# Fitting a minibinder to a Roadblock/LAMTOR2 domain

The surface our minibinder covers is an exposed strand edge, flanked by helices and loops, on a bacterial Roadblock/LAMTOR2 domain-containing protein. The binder's first strand pairs with that edge, while its second helix and remaining strands rest on largely nonpolar patches to either side.

Target sequence: MNYGIVSQEQLEQIDTILASKLIKLGVDCVIIIDMAGNIITAKDNGESKYDVYSFAALAAGNFATVDAMAKLVGEAEFSLLFHKGQESNIHFSKIDDELLLISMFGKDISLGFLRLNVVEAIEQIRKVWEGGNG

Starting binder: SIRDELYENLKDEVPKEFLEDVVDILAGIVAYAPDGENMLIFIVFPQPPKGTQDVFWFRVVYKNKHVKARLLLAATLPS

Backbone model:
């Protein structure tokens, strides 16, 4: 796990990116986890109704299942995993081979617009990781 | 329109109860896609009363202002 040495400044920069790119857009909660379900950081809009620890563990398992199924049908990598709920939607995106970014949002944000902002957020997050460990 | 093309591509592949939602979701994704994008998209619909979830996998290609989408696999999984 190459993310085991993360400075407080890196975490603050990442938190700022999540807040400015996703929470401010109207995302209710955003979480960065590793593939085992350990939470790296999480941000919400102050109205979060989720147990993020239980959610992260279940989300990692769900992602692993979907990833395994994609490989069975001959796909090496998926572009987007979307979970359509009755009240909340969940978007999964890989930051890299070790980290996931998960966004929970309601009906007021289109998935395509969210995806555009997630791509931008991930690019900025990767710069923080790579620049901080230089 | 992109929505009309998606509907025509998928109306005979996607169950009626999901078709409208699938078309809306995919159209929303395509609206922000760059030209030439080729996507593998997983959509999950939880079914909490049954304790299951329905999963749909799509190949979606957006090029020259047109979309082609097809269902690769549909499955019902435990939640």
């Amino acid at each position: 796990m190459n993310y085991g040495i993360v400075s407080q400044e890196q975490l603050e920069q990442i938190d700022t990116i999540l807040a400015s790119k996703l929470i401010k857009l109207g995302v209710d909660c955003v979480i960065i986890i590793d593939m085992a379900g350990n939470i790296i950081t999480a941000k919400d809009n102050g109205e979060s109704k989720y147990d993020v620890y239980s959610f992260a563990a279940l989300a990692a398992g769900n992602f692993a299942t979907v990833d395994a199924m994609a490989k069975l049908v001959g796909e090496a990598e998926f572009s987007l995993l979307f979970h359509k709920g009755q009240e909340s939607n969940i978007h999964f995106s890989k930051i890299d081979d070790e980290l996931l970014l998960i966004s929970m949002f309601g009906k007021d944000i289109s998935l395509g617009f969210l995806r555009l902002n997630v791509v931008e957020a991930i690019e900025q997050i990767r710069k923080v990781w790579e620049g901080g460990n230089g | 329109s992109i929505r009309d093309e998606l509907y025509e591509n998928l109306k005979d592949e996607v169950p009626k109860e999901f078709l409208e939602d699938v078309v809306d979701i995919l159209a929303g994704i395509v609206a922000y896609a760059p030209d030439g994008e080729n996507m593998l998209i997983f959509i999950v619909f939880p079914q909490p009363p049954k304790g299951t979830q329905d999963v749909f996998w799509f190949r979606v290609v957006y090029k020259n202002k047109h979309v082609k989408a097809r269902l690769l696999l549909a499955a019902t999984l435990p939640s």

No experiment stands behind what follows; structures and binding outcomes alike are predictions. Each variant is made from, and compared with, the incumbent, the best design so far. Target residues are marked as such, and all others belong to the binder.

## Variant 1

Problem: What is the expected effect of Tyr32 to Arg, Leu40 to Phe and Trp57 to Phe?

Solution: They are expected to diminish binding. In the start, helical Tyr32 lies against target Gly112 and Phe113, first-strand Leu40 against target Glu75 and Phe78, and second-strand Trp57 against target Met69 and Val73. The variant cannot be placed reliably, so its contacts offer no explanation.

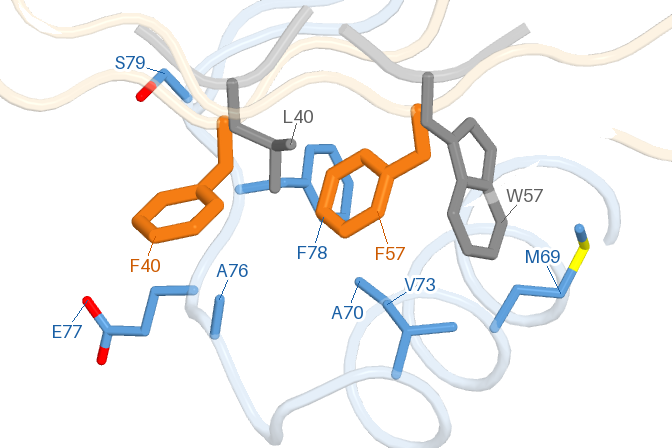
Leu40 to Phe and Trp57 to Phe near target Met69, Val73 and Phe78, with old side chains gray, new ones orange and target residues blue. Only one of the repeated predictions is pictured each time, with dashes for its possible hydrogen bonds; some don't hold up in repeat predictions, and the text doesn't count them.

## Variant 2

Problem: Would one anticipate poorer binding from Gly28 to Leu, Met39 to His and Val44 to Gln?

Solution: Yes, weaker binding is predicted. Originally, helical Gly28 grazes target Gly112, while on the first strand Met39 meets target Ser79 and Arg115, and Val44 meets target His83. No trustworthy arrangement emerges for the variant, leaving the cause open.

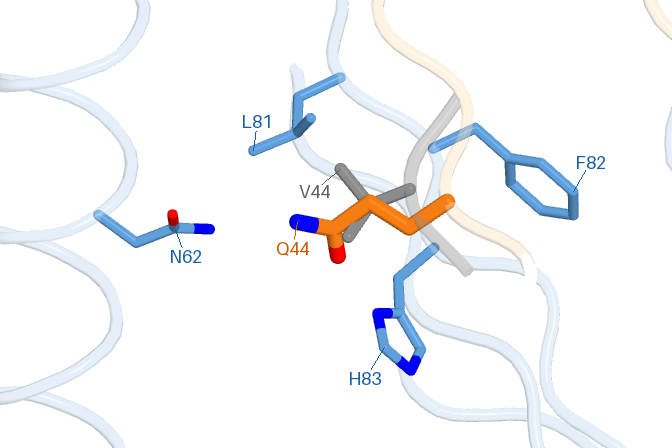
Val44 to Gln beside target Asn62, Leu81, Phe82 and His83.

## Variant 3

Problem: With Gly28 to Asp, Phe42 to Gly and Pro49 to Glu, is binding stronger or weaker?

Solution: Far stronger, by prediction, and this becomes the incumbent. Asp28 hydrogen-bonds to target Ser110 and the backbone of target Leu111 and Gly112. A carboxylate plausibly suits this spot because amide groups lie exposed where a helix begins.

Gly42 gives up the ring's contacts with target Val66, Ala70, Phe78 and Leu81 but keeps the strand pairing. Trp57 now reaches target Val66, perhaps using the vacated room. Loop position 49 has no lasting contact before or after. The three mutations arrive together, so none earns sole credit.

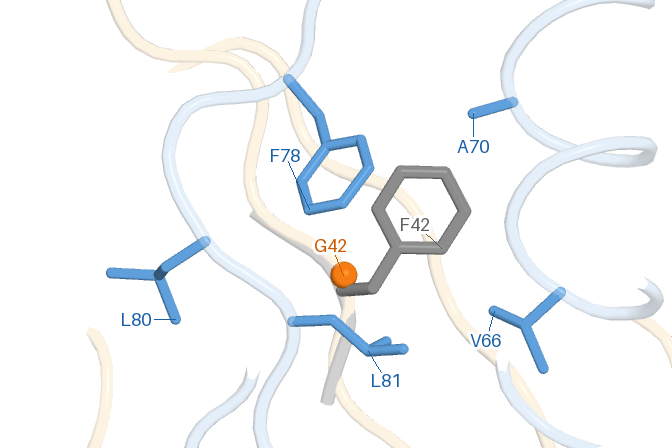
Phe42 to Gly among target Val66, Ala70, Phe78 and Leu81.

## Variant 4

Problem: Do Tyr32 to Ile and Ile41 to Ala improve binding?

Solution: No, predicted binding is far worse. Ile32 adds target Leu116 to tyrosine's partners, and Ala41 still touches target Leu80, but Asp28 loses its hydrogen bond to target Gly112. A branched side chain at 32, or less bulk at 41, may seat the binder differently.

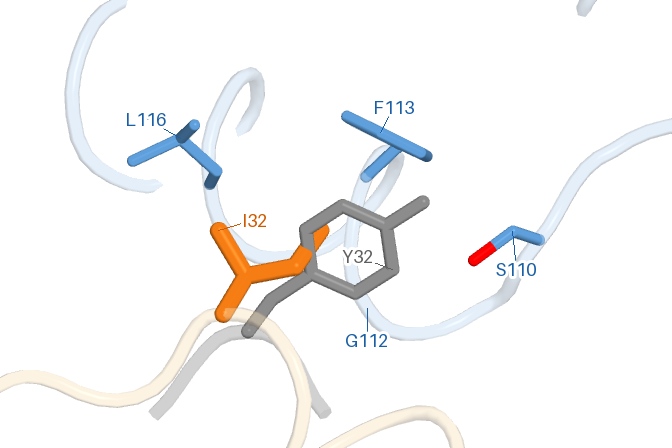
Tyr32 to Ile against target Gly112, Phe113 and Leu116.

## Variant 5

Problem: Would Tyr32 to Val with Leu40 to Ser be a gain or a loss?

Solution: A predicted loss. Val32 also reaches target Leu116. Ser40 hydrogen-bonds to target Glu75 but abandons target Phe78, and Trp57 parts from target Met69 and Leu81. The new polar bond may not repay the lost nonpolar packing.

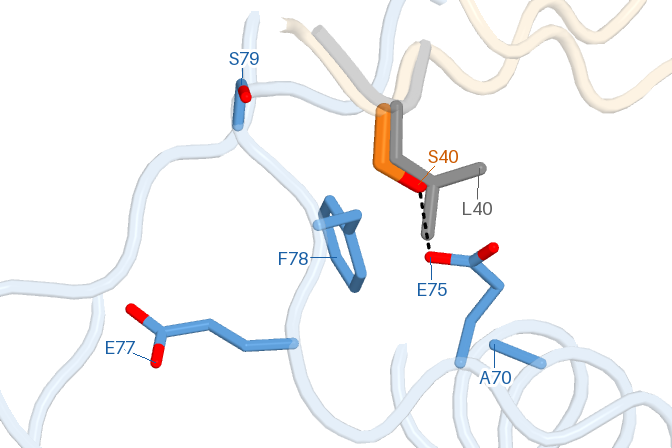
Leu40 to Ser near target Glu75, Phe78 and Ser79.

## Variant 6

Problem: What should we expect from Ile29 to Leu and Gln53 to Met?

Solution: Essentially no effect on predicted binding, so the incumbent stays. Helical Leu29 keeps target Leu80 and Leu111 and adds target Arg115. On the second strand, Met53 replaces a hydrogen bond to target Asn62 with simple packing. Both exchanges seem tolerable.

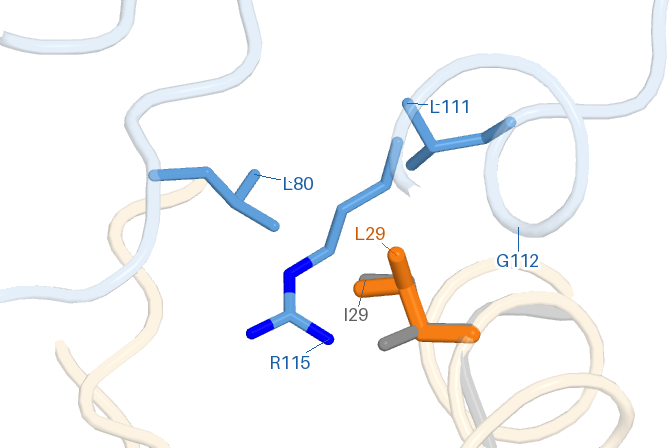
Ile29 to Leu among target Leu80, Leu111 and Arg115.

## Variant 7

Problem: Should Ile29 to Leu, Tyr32 to Phe and Leu40 to Thr weaken binding?

Solution: No, comparable binding is predicted, and the incumbent remains. Leu29 again adds target Arg115. Phe32 preserves the ring's contacts, suggesting the hydroxyl is dispensable. Thr40 hydrogen-bonds to target Glu75 and, unlike serine, retains target Phe78, probably through its methyl group.

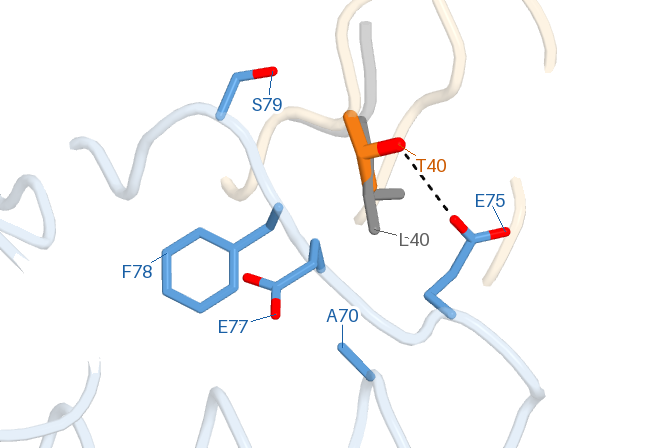
Leu40 to Thr beside target Glu75, Phe78 and Ser79.

## Variant 8

Problem: Which word fits Tyr32 to Met with Gln53 to Thr, stronger or weaker?

Solution: Weaker, by a large computed margin. Flexible Met32 keeps tyrosine's partners and adds target Leu116, while the shorter Thr53 loses target Asn62. Asp21 and Ile25 also slip off target Lys84. Either the missing ring or the shortened reach could be responsible.

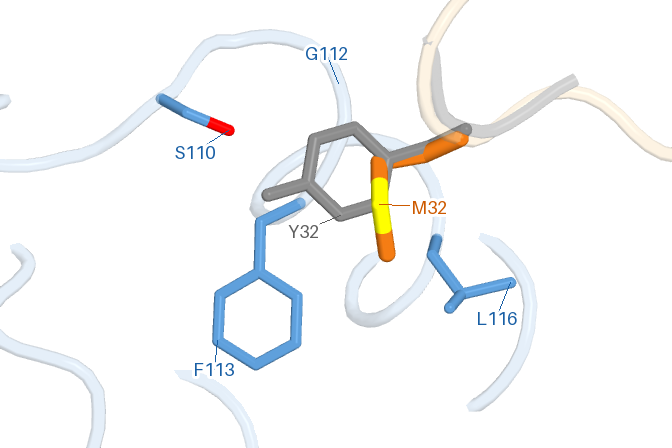
Tyr32 to Met against target Gly112, Phe113 and Leu116.

## Variant 9

Problem: Does binding improve with Asp21 to Ala, Ile29 to Leu and Tyr32 to Glu?

Solution: No, it is predicted to worsen. Along the helix, Ala21 lets go of target Lys84, Leu29 adds target Arg115, and Asp28 loses its bond to target Gly112. Glu32 sits where tyrosine did, against target Gly112 and Phe113, probably an uncomfortable place for a charge.

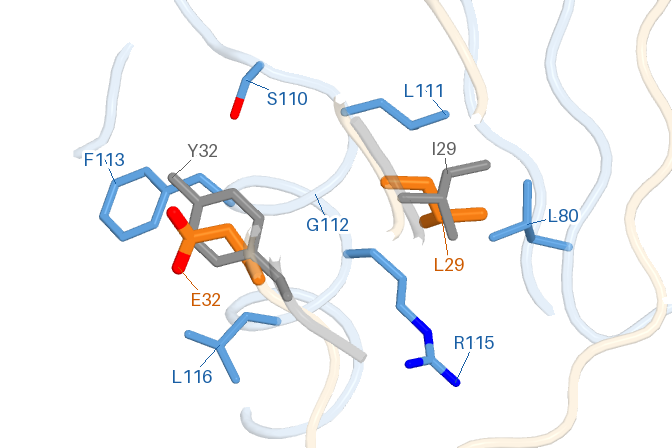
Ile29 to Leu and Tyr32 to Glu near target Leu80, Gly112, Phe113 and Arg115.

## Variant 10

Problem: Are Ile43 to Val and Trp57 to Ile a gain or a loss?

Solution: A predicted gain, and both pass into the new incumbent. Position 43 only brushes target Leu81 and Phe82 either way. Ile57 keeps target Met69, Ala70 and Phe78 while releasing target Val66 and Leu81, and Leu72 gains target Glu75. A compact nonpolar side chain may fit more easily here, though the contacts alone do not establish why.

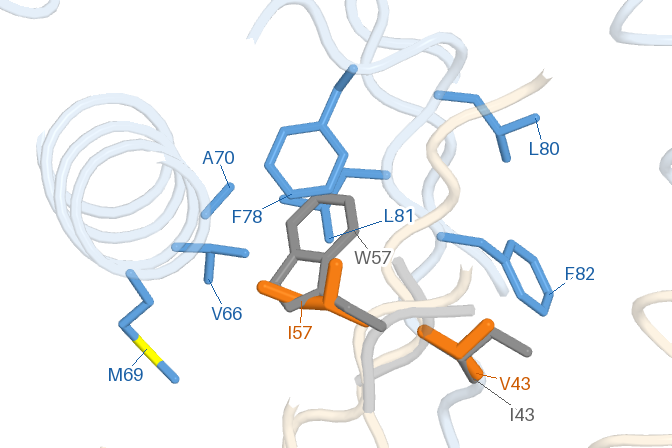
Trp57 to Ile and Ile43 to Val with target Met69, Ala70, Phe78 and Phe82.

## Variant 11

Problem: What effect is expected of Asp28 to Thr, Gly42 to Val and Val44 to Leu?

Solution: Binding is expected to fall sharply. Thr28 lacks aspartate's hydrogen bonds. Val42 gains target Val66, Phe78 and Leu81, and Leu44 also reaches target Leu81, but Ile57 loses target Ala70 and Phe78. Added bulk on the first strand may displace its neighbor.

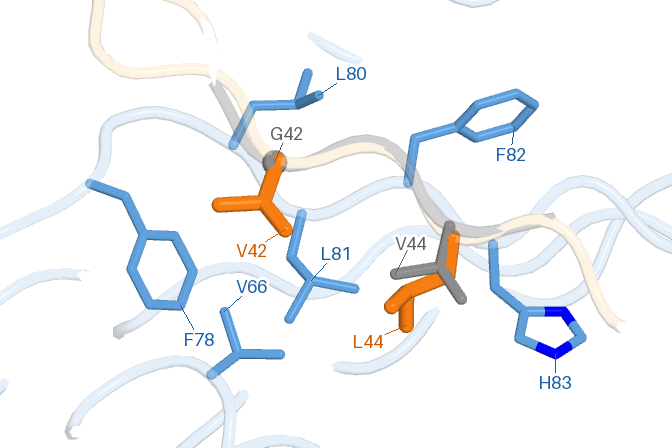
Gly42 to Val and Val44 to Leu near target Val66, Phe78, Leu81 and His83.

## Variant 12

Problem: Would one anticipate weaker binding from Ile29 to Val and Val43 to Ile?

Solution: No, the prediction is about level, and the incumbent stays. Val29 still meets target Leu80 and Leu111, and Ile43 remains peripheral. That hints that Ile57 matters more than Val43 in variant 10, without isolating it.

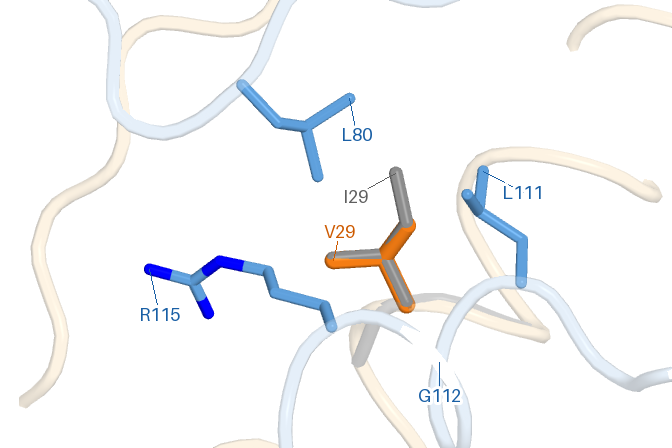
Ile29 to Val beside target Leu80 and Leu111.

## Variant 13

Problem: Is binding stronger or weaker after Tyr32 to Pro and Leu77 to Lys?

Solution: Weaker, as modelled. Pro32 keeps tyrosine's partners and adds target Leu116. Third-strand Lys77 retains target Met69, touches target Thr65 and hydrogen-bonds to target Asn62, while Ile25 loses target Lys84. Proline's strain on a helix, or a partly buried charge, may outweigh the additions.

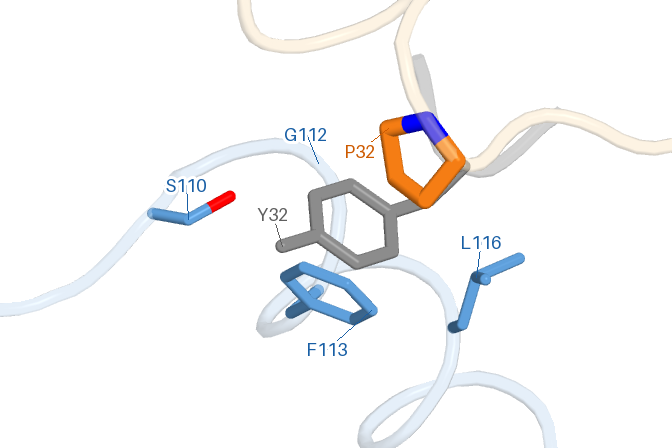
Tyr32 to Pro against target Gly112, Phe113 and Leu116.

## Variant 14

Problem: Do Leu40 to Phe, Ile41 to Thr and Ile57 to Thr help binding?

Solution: No, computed binding is much worse. In the incumbent, Leu40 and Ile57 share target Phe78, and Ile41 covers target Leu80. The variant yields no dependable structure, so we can only suspect crowding at 40 or poorly matched polarity at 41 and 57.

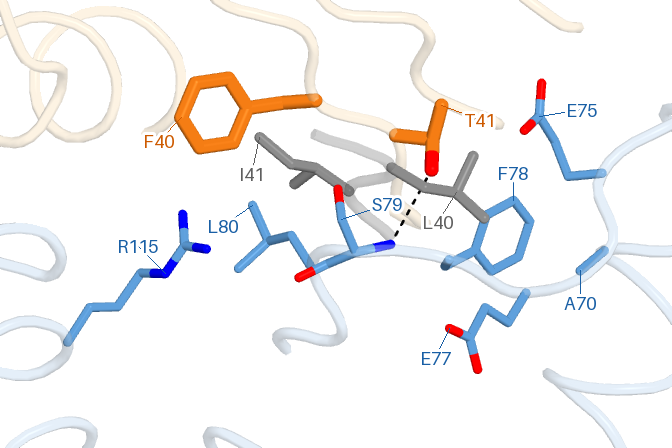
Leu40 to Phe and Ile41 to Thr near target Glu75, Phe78 and Leu80.

## Variant 15

Problem: Would Asp21 to Glu, Met39 to His and Glu49 to His bring a gain or a loss?

Solution: A computed loss. Glu21 turns a glancing contact with target Lys84 into a salt bridge, and His39 adds a hydrogen bond to target Ser79. However, Leu40 loses a backbone hydrogen bond to that serine, and His49 drifts from target Gln86. Exposed polar pairs may earn little because water competes for them.

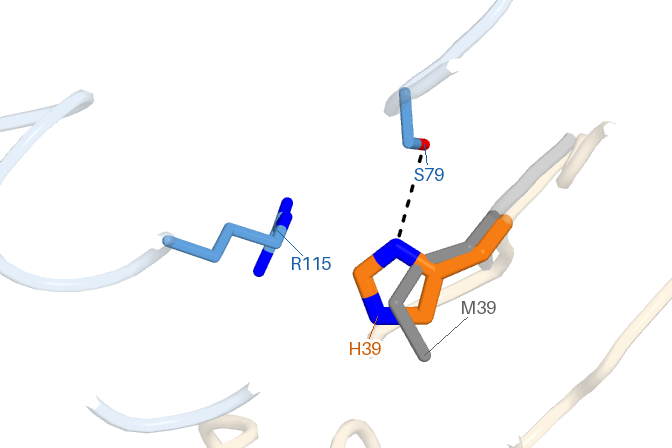
Met39 to His beside target Ser79 and Arg115.

## Variant 16

Problem: What do we expect of Ile25 to Trp and Leu40 to Tyr?

Solution: Greatly diminished binding is expected. Helical position 25 trades target Phe82 and Lys84 for target Leu81, His83 and Leu111. Tyr40 loses target Glu77 and a hydrogen bond to target Ser79, and Arg59's salt bridge to target Glu75 breaks. The large rings seem to push the interface out of alignment.

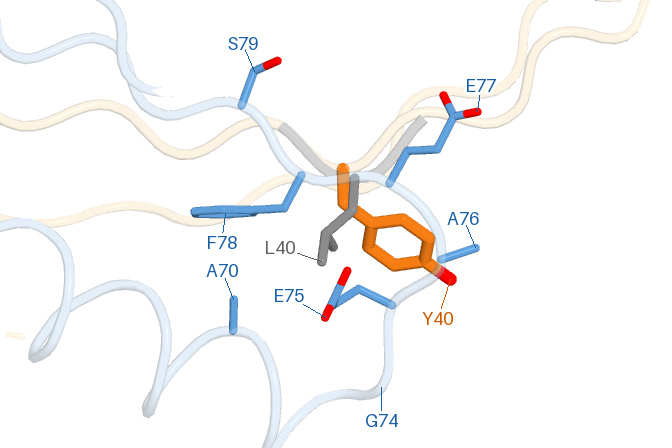
Leu40 to Tyr among target Glu75, Glu77, Phe78 and Ser79.

## Variant 17

Problem: Should we anticipate poorer binding from Asp28 to Lys, Val44 to Ile and Leu77 to Gln?

Solution: Yes, far poorer binding is predicted. Ile44 adds target Val66 and Leu81, and Gln77 keeps target Met69, but Lys28 forfeits aspartate's hydrogen bonds and Ile41 leaves target Leu80. A positive charge probably suits the start of the target's helix badly.

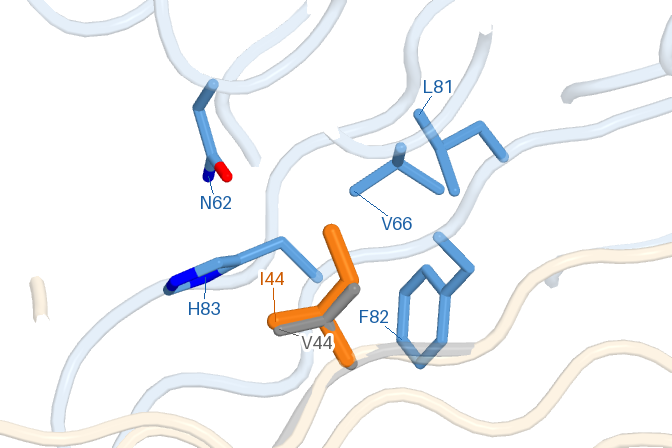
Val44 to Ile near target Val66, Leu81 and His83.

## Variant 18

Problem: Do Tyr32 to Phe, Leu40 to Thr and Val44 to Arg make binding stronger or weaker?

Solution: Weaker, by prediction. Phe32 keeps the ring's contacts, while Thr40 bonds to target Glu75 but leaves target Glu77. Arg44 retains target His83 and hydrogen-bonds to target Asn62. Since variant 7 tolerates the first two mutations, suspicion falls on bulky arginine, although the backgrounds differ.

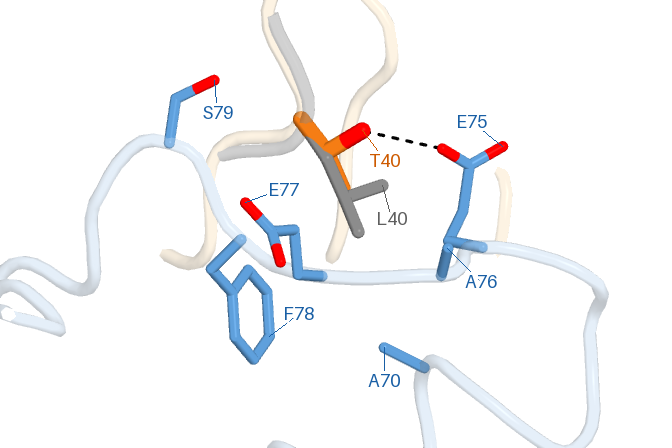
Leu40 to Thr near target Glu75, Glu77 and Phe78.

## Variant 19

Problem: Do Leu40 to Arg, Gln47 to Asp and Asn64 to Asp improve binding?

Solution: No, modelled binding declines. Arg40 forms a salt bridge with target Glu75 but loses target Glu77, and Ile57 comes off target Met69. Positions 47 and 64 hold no persistent contact either way, so any effect of theirs is presumably indirect.

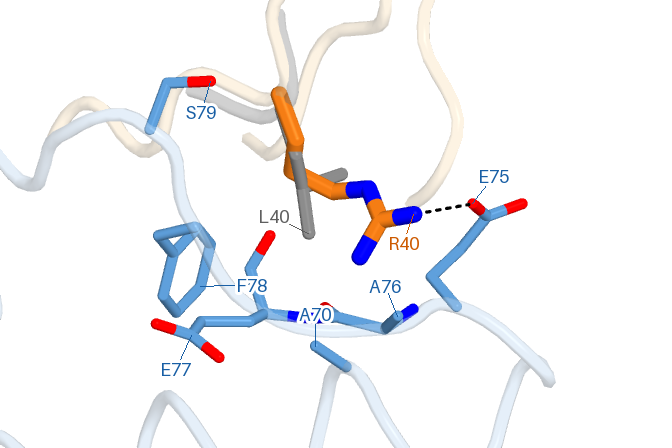
Leu40 to Arg beside target Glu75, Glu77 and Phe78.

## What this target wants

The best design is variant 10, predicted to bind far better than the start. It carries Gly28 to Asp, Phe42 to Gly, Ile43 to Val, Pro49 to Glu and Trp57 to Ile.

Final binder: SIRDELYENLKDEVPKEFLEDVVDILADIVAYAPDGENMLIGVVFPQPEKGTQDVFIFRVVYKNKHVKARLLLAATLPS

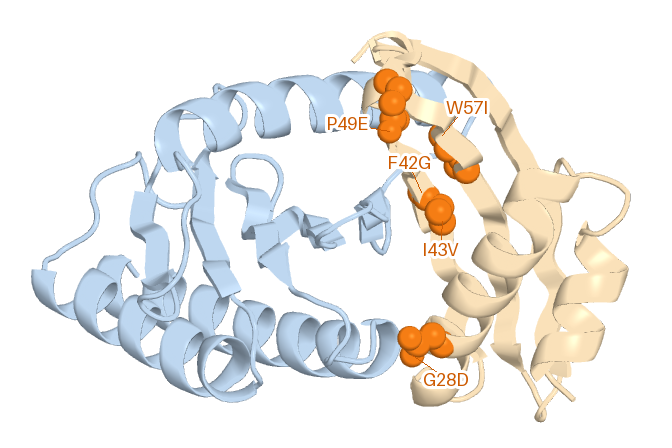
The final complex, with the target pale blue, the binder pale orange and side chains that differ from the start as orange spheres.

The predictions favor backbone pairing from binder positions 40, 42 and 44 to target Ser79, Leu80, Phe82 and Lys84, with modest side chains: leucine or perhaps threonine at 40, glycine at 42 and valine at 44. Alongside, nonpolar Val55, Ile57, Leu73 and Leu77 surround target Met69, while Glu37 and Arg59 form salt bridges with target Arg115 and Glu75, respectively.

On the binder's helix, they favor aspartate at 28 to accept hydrogen bonds around target Ser110, aliphatic residues at 25 and 29, and tyrosine or phenylalanine at 32 over target Gly112 and Phe113.

They disfavor replacing Asp28, removing the aromatic ring at 32, placing one at 40, trimming Ile41 or enlarging Val44. Because the mutations come in groups, each preference is an inference, and an added hydrogen bond or salt bridge is no guarantee of better predicted binding.